# Substitutions in a minibinder against a DUF427 domain-containing protein

Target, a DUF427 domain-containing protein: MAKAMWNGQTVAESESFETVEGNIYFPEESVKREFLRPSSTSSSCPWKGQARYFTLLVDGQENPDAAWYYPDPKPAARSVKHHIAFWRGVEVSK

Starting binder: SEEQRRLVRETIPYFRREARPAGLAGDPEVEAVAADVRREAAAATTDEEFYKIFPRAGQQIKILVERARQ

A model of the two together, with the target as the first chain:
């Protein structure tokens, strides 16, 4: 069971998840989209591809770019397609 | 393939860039990870063997960086 918490709320929880480089990637359907806001931030990894980000907004508090995903991952990271990961103080377990 | 060769060529400098802010420029353990990527890529006989190299190496780099920051 994987769980992500921030600002006192569960933002994602799933029995099914992927682990890549020690980061837990949650199926996108297991993430509470009401907490996600668009971000213009992107980054690039040669073997994962281009990452896109969301800002978390929970109970009036923002955590900029605290979620990321790969909309079109490269072959070495194909398992994370349709998954979302968290950082920047989001508490992720399991 | 050309895509696979490009991937090796780009990933090694990328790992070095990831390690540099943690004070690991020229670090022997970082360079050992880079050397393993080159060697394993040259030896891989299937796409499955080839593509497994990168998450494993990436995790090794992240462990080294995290250790150095503490």
């Amino acid at each position: 069971m994987a769980k992500a918490m921030w600002n006192g709320q569960t933002v994602a929880e799933s029995e099914s998840f992927e682990t890549v480089e020690g980061n837990i990637y949650f199926p996108e359907e297991s993430v509470k989209r009401e907490f996600l806001r668009p971000s213009s931030t992107s980054s690039s990894c040669p073997w994962k591809g281009q990452a896109r980000y969301f800002t978390l907004l929970v109970d009036g508090q923002e955590n900029p770019d605290a979620a990321w995903y790969y909309p079109d991952p490269k072959p070495a990271a194909r398992s994370v397609k349709h998954h979302i990961a968290f950082w920047r103080g989001v508490e992720v377990s399991k | 393939s050309e895509e696979q060769r490009r991937l090796v060529r780009e990933t090694i400098p990328y790992f070095r860039r990831e390690a540099r802010p943690a004070g690991l420029a020229g670090d022997p353990e970082v360079e050992a990870v880079a050397a393993d990527v080159r060697r394993e890529a040259a030896a891989a006989t299937t796409d499955e063997e080839f593509y497994k190299i990168f998450p494993r190496a990436g995790q090794q780099i992240k462990i080294l960086v995290e250790r150095a920051r503490q």

All structures and binding effects described here came from computation rather than measurement.

## Mutant 1

E10I + Y14R + Y51R + K62F gave a large predicted loss. In the starting binder, Y14 on helix 1 lay against target C45 and P46, with E10 just grazing P46. On helix 3, Y51 covered target P75 and A76, and K62 formed a salt bridge with target E21. The mutant could not be placed reliably, so its contacts were unknown. Charged arginines probably suited the nonpolar patches less well than tyrosine rings did. The starting sequence remained the working design.

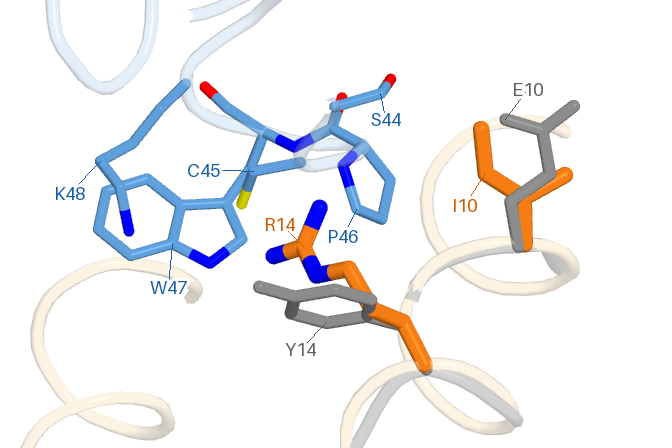
Y14R and E10I overlaid on the earlier pose near target C45, P46 and W47, with old side chains gray, new ones orange and target residues blue. These views use one predicted model apiece and draw its polar contacts as dashes; some don't hold up in repeat predictions, and the text doesn't count them.

## Mutant 2

With E10K + F15Q + F54N + K62R, the binder was predicted to bind much worse. Its F54 had rested against target W47 and A76, while its F15 only brushed W47. No dependable bound structure emerged, but replacing both phenylalanines with polar amides plausibly left the target tryptophan with less hydrophobic cover. The working design was unchanged.

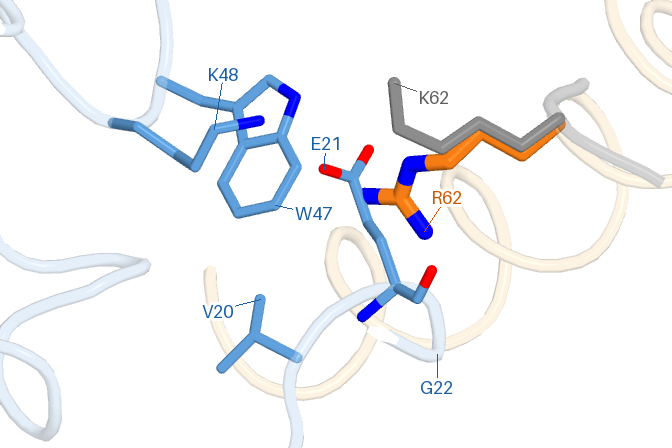
K62R superimposed on the earlier pose, with target E21, G22, W47 and K48.

## Mutant 3

A large predicted loss followed T11L + Y14T + F54I + K62Y, and the set was dropped. Binder T11 had sat at the fringe of target P46 and W47, where Y14 and F54 made fuller contact. Threonine and isoleucine are shorter than the aromatic residues they replaced and branch near the backbone, so they may have failed to reach the same surfaces. The mutant's position on the target was too uncertain to confirm this.

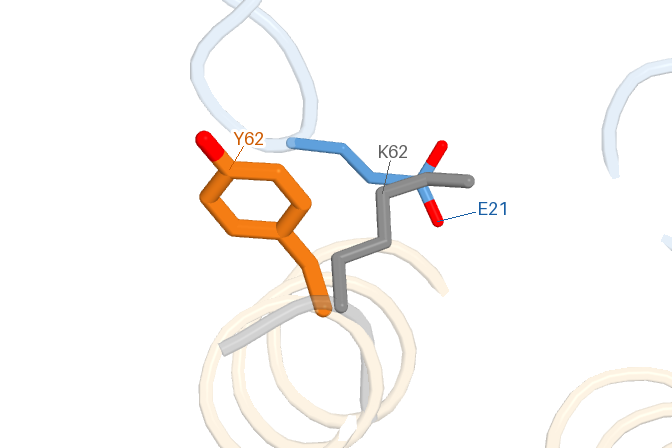
K62Y laid over the earlier pose beside target E21.

## Mutant 4

Y51D + F54Y + Q59E was predicted to bind far worse and was not kept. All three sites lay on binder helix 3, with Y51 and F54 sharing target A76, and Q59 touching target E21. Aspartate offered little nonpolar surface in place of a ring, and the new glutamate could have been repelled by E21. Without a credible pose, neither effect could be separated from that of the hydroxyl added at position 54.

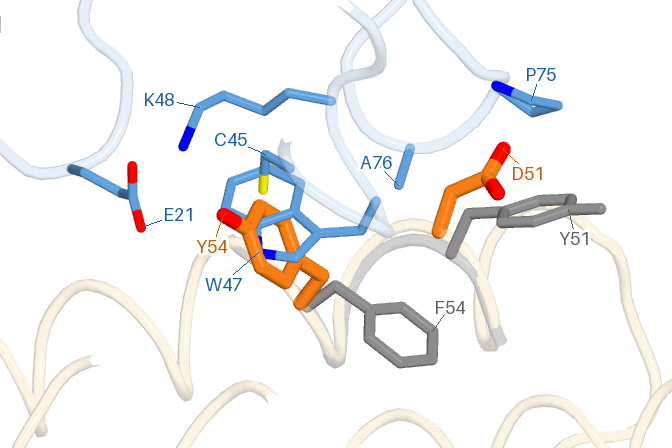
F54Y and Y51D overlaid on the earlier pose near target W47, P75 and A76.

## Mutant 5

The combination Y14F + F15Q + F54V + P55E also produced a large predicted loss, leaving the working design in place. Binder F54 and P55 had both pressed against target W47. Shrinking one and charging the other probably weakened that hydrophobic contact, although no trustworthy complex was obtained. Y14F retained the ring that had faced target C45 and P46, and the cost of losing its hydroxyl alone remained unknown.

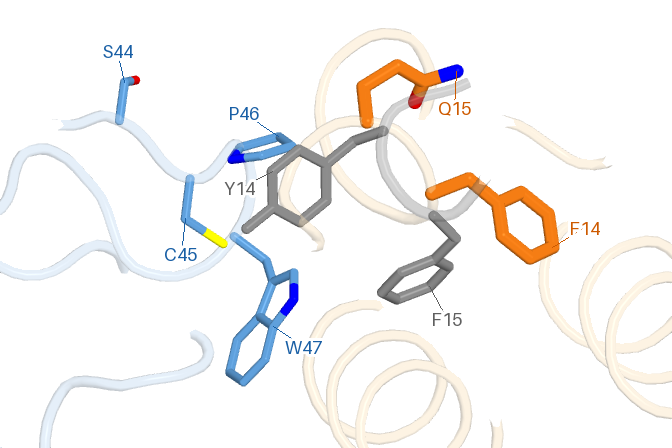
Y14F and F15Q superimposed on the earlier pose, with target C45, P46 and W47.

## Mutant 6

For L7Y + F15L + F54L, the prediction was much worse binding, and the mutant was discarded. Binder L7 had nestled against target P46 and W47, and F15 and F54 had also bordered W47. The replacements were all largely hydrophobic, yet no convincing pose resulted. This suggested that shape mattered as well as hydrophobicity: tyrosine is bulkier than leucine, and leucine lacks the flat face of phenylalanine.

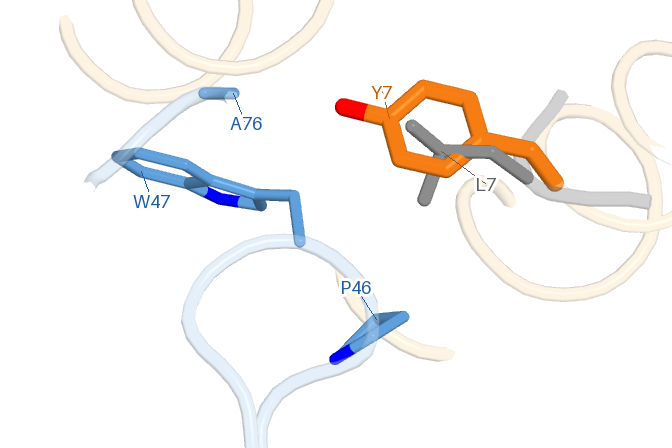
L7Y shown with target P46, W47 and A76.

## Mutant 7

L7F + F15H + Y51F + K62R led to a large predicted loss and was set aside. The old binder residues had met target P46 and W47 (L7), the edge of W47 (F15), P75 and A76 (Y51), and E21 (K62). The mutant's binding mode was unresolved. A ring at position 7 may again have fitted poorly, but the contacts did not establish why such modest chemical changes fared so badly.

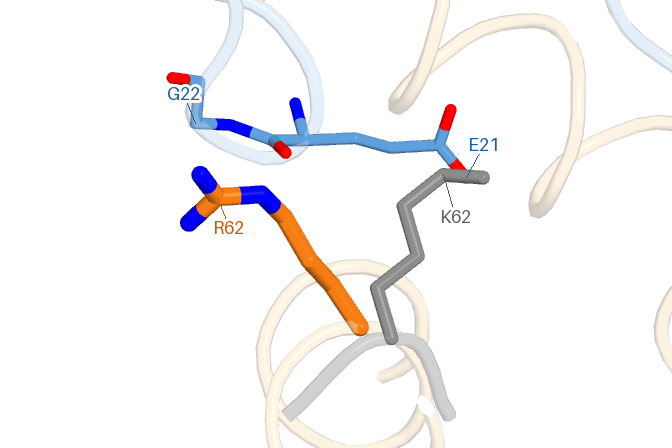
K62R laid over the earlier pose near target E21 and G22.

## Mutant 8

Q4K + F15W + E18R gave a large predicted gain and became the working design. All three sites lay on binder helix 1. Positions 4 and 18 had no persistent target contact before or after, and W15 only skimmed target W47, as F15 had. Direct contacts therefore did not explain the gain. The larger ring or the more positive charge might have helped indirectly, but no substitution could be credited individually.

In this design, binder L7 lay against target W47 alone, and binder K62 met target E21 through a hydrogen bond to its backbone instead of a salt bridge.

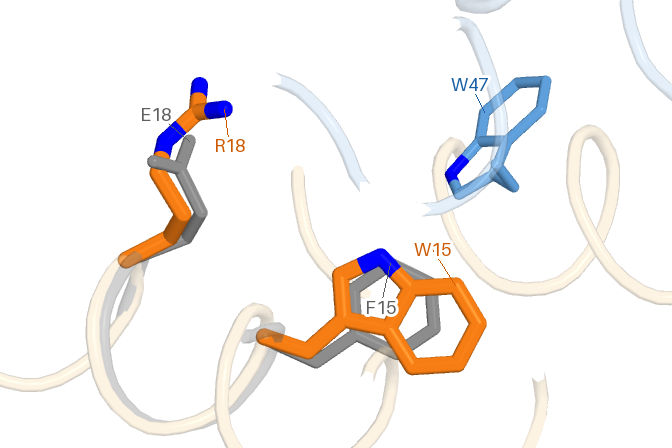
F15W and E18R shown with target W47.

## Mutant 9

Compared with the new working design, F54M + G58A + K62R was predicted to bind far worse and was dropped. Binder G58 had made only glancing contact with target E21, and F54 still spanned target W47 and A76. The mutant did not settle into a clear pose. Methionine is hydrophobic but flexible, and may have been a poor replacement for a rigid ring. The effects of the two changes near E21 could not be distinguished.

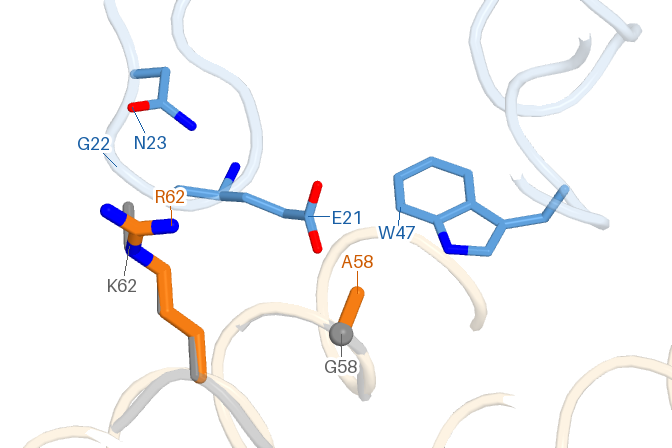
K62R and G58A shown with target E21, G22, N23 and W47.

## Mutant 10

F54E + P55I + Q59E brought a large predicted loss, so mutant 8 stayed the working design. Binder F54 and P55 had both contacted target W47, and Q59 had adjoined target E21. Although the new contacts could not be assigned, the chemistry looked unfavorable at two sites. One carboxylate replaced a ring on a nonpolar surface, where shedding water is costly, and another was introduced beside a like charge.

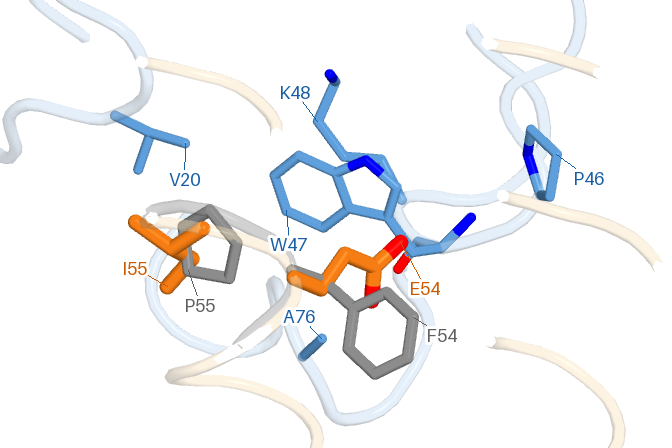
P55I and F54E overlaid on the earlier pose near target P46, W47, K48 and A76.

## Mutant 11

Much worse binding was predicted for L7V + T11V + G58R, which was not retained. Binder L7 had reached target W47, while T11 lightly touched target P46 and W47. Valine at position 7 may have been too short. Arginine at 58 could in principle have paired with target E21, but its bulk may have been hard to fit where glycine had been. No reliable structure was available to test either idea.

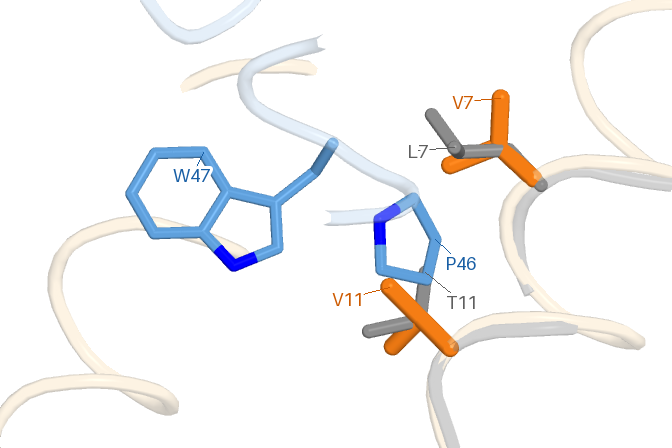
L7V and T11V superimposed on the earlier pose beside target P46 and W47.

## Mutant 12

The outcome of E10M + Y51F + G58N + Q59K was a large predicted loss, and the working design stood. Binder E10 had been marginal to target P46, Y51 had covered target P75 and A76, and G58 and Q59 had flanked target E21. The mutant's placement was uncertain, and the old contacts gave no clear explanation. A lysine near the target glutamate was not enough to make this combination work.

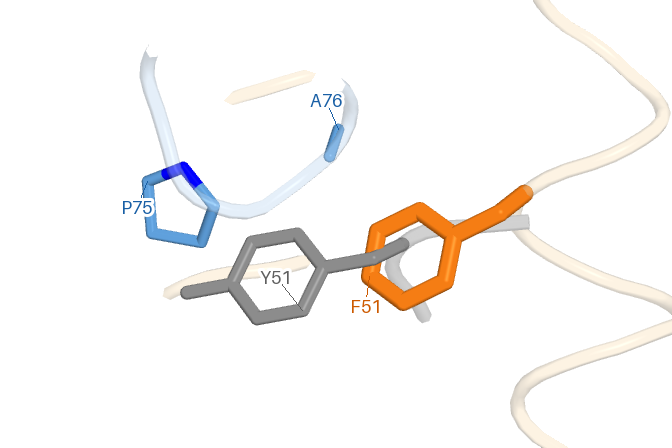
Y51F shown with target P75 and A76.

## Mutant 13

E10D + Y14K + K62N was predicted to bind much worse and was abandoned. As in mutant 1, a flexible cation replaced the binder ring that had rested on target C45 and P46. Proline often stacks well against an aromatic face, so losing Y14 was a plausible cause. Binder positions 10, near target P46, and 62, at target E21, changed too, and no firm pose emerged to tell the effects apart.

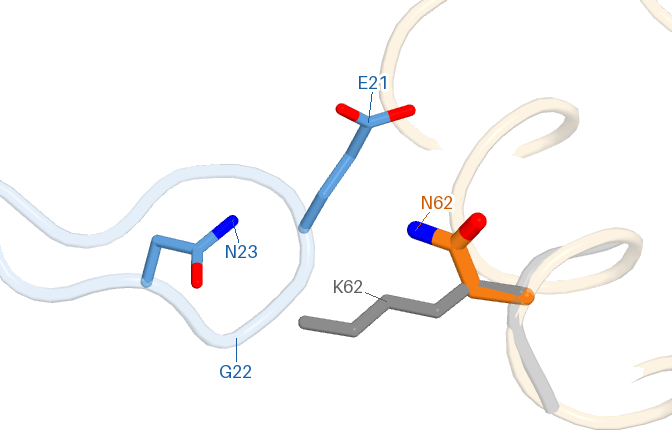
K62N laid over the earlier pose near target E21, G22 and N23.

## Mutant 14

With Y14A + Y51L + F54L + K62R came another large predicted loss, and nothing was carried forward. The set removed the binder rings facing target C45, P46, W47, P75 and A76. Smaller aliphatic groups probably covered those surfaces less completely, though the complex could not be modelled with confidence. K62R had appeared only in combination with other changes, so its own effect at target E21 was still undetermined.

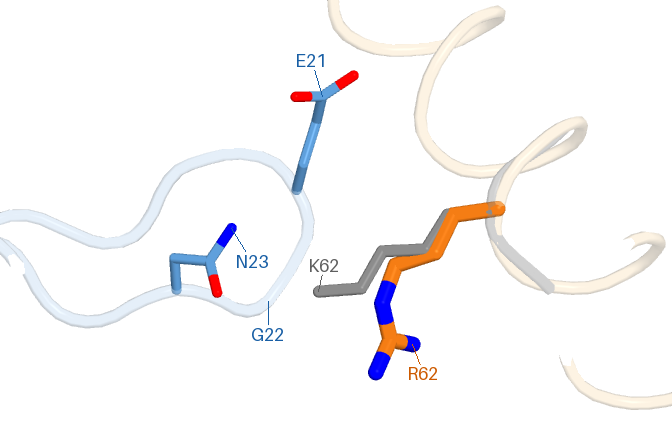
K62R overlaid on the earlier pose, with target E21, G22 and N23.

## Mutant 15

L7Q + T11S + K62W was predicted to bind far worse than the working design and was discarded. Glutamine and serine made the binder more polar where L7 had met target W47 and T11 had skirted target P46 and W47. Tryptophan placed a bulky ring where K62 had bonded to the backbone of target E21. Lost nonpolar contact or crowding could have contributed, but the mutant's pose remained indeterminate.

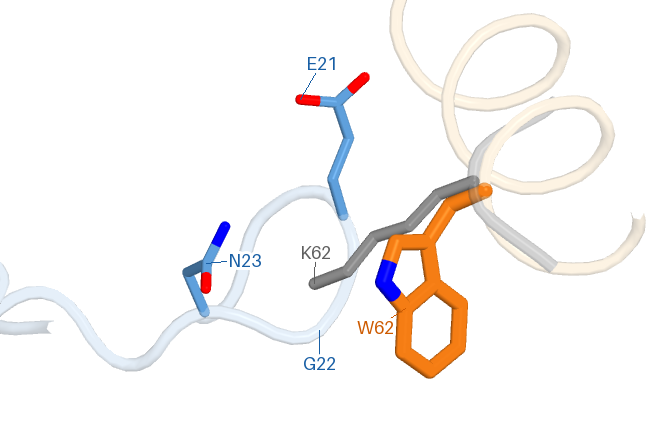
K62W superimposed on the earlier pose beside target E21, G22 and N23.

## Mutant 16

A large predicted loss accompanied L7H + Q59F + K62A, and mutant 8 was again retained. Binder Q59 and K62 had both contacted target E21. Phenylalanine offered that carboxylate no hydrogen bond donor, and alanine offered little surface. Histidine, meanwhile, replaced the binder leucine beside target W47. With no secure pose, the loss could not be traced to either region.

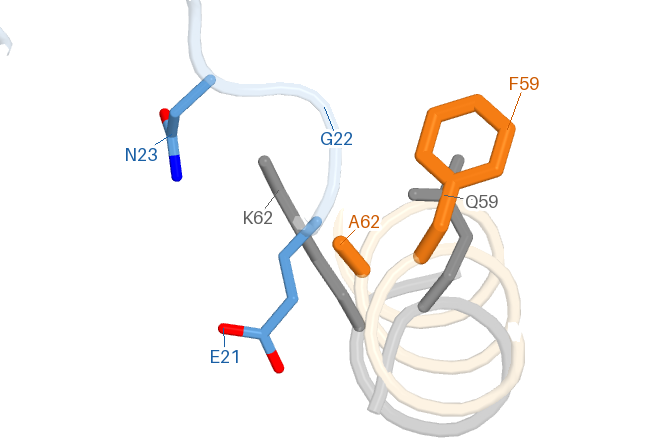
Q59F and K62A shown with target E21, G22 and N23.

## Mutant 17

R20A + G58S + Q59T + K62V gave a predicted gain and became the working design. Where binder G58 had hardly reached target E21, S58 formed a hydrogen bond to it and fitted against both E21 and target W47. Binder T59 only grazed E21, and V62 stayed in contact with it without lysine's backbone hydrogen bond. Binder position 20 made no lasting target contact as either residue.

Elsewhere, binder T11 now rested on target P46, and binder R18 formed a salt bridge with target E21, although it also came near the like charge of target K48. The small serine donor and the arginine plausibly took over the polar role of K62, but the four substitutions were never tested separately.

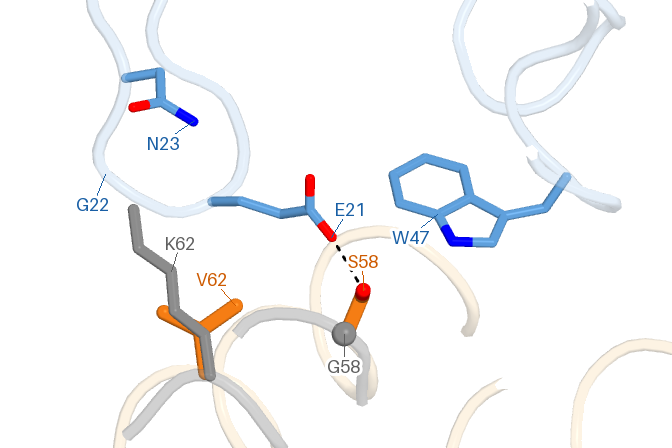
K62V and G58S shown with target E21, G22, N23 and W47.

## The final design and the target's preferences

Mutant 17 was the best design overall, with a confidently modelled interface and a large predicted gain over the start. It carried Q4K + F15W + E18R + R20A + G58S + Q59T + K62V.

Final binder: SEEKRRLVRETIPYWRRRAAPAGLAGDPEVEAVAADVRREAAAATTDEEFYKIFPRASTQIVILVERARQ

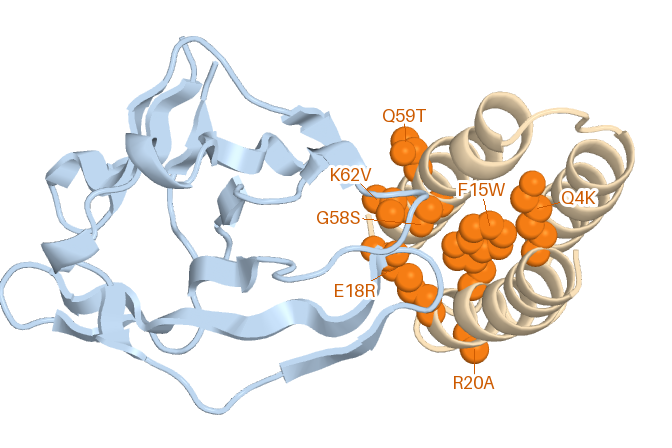
The whole final complex, with the target pale blue, the binder pale orange and side chains that differ from the start as orange spheres.

The predictions favored a closely fitted, largely hydrophobic face against the target's loops. Binder L7, F54 and P55 surrounded target W47, binder T11 and Y14 met target P46, and Y14 also reached target C45. Binder Y51 covered target P75 and shared target A76 with F54. Aromatic rings at 14, 51 and 54, leucine at 7 and proline at 55 were the preferred choices, since every mutant that altered any of them was predicted to bind much worse, although always alongside other changes.

At target E21, the predictions favored a small hydrogen bond donor at binder position 58, arginine at 18 and compact residues at 59 and 62, so lysine at 62 was not essential. Tryptophan at 15 belonged to a favorable set, though its role was unexplained. The results argued against putting charged or smaller side chains in place of the interface rings, crowding position 58, or adding a negative charge beside target E21.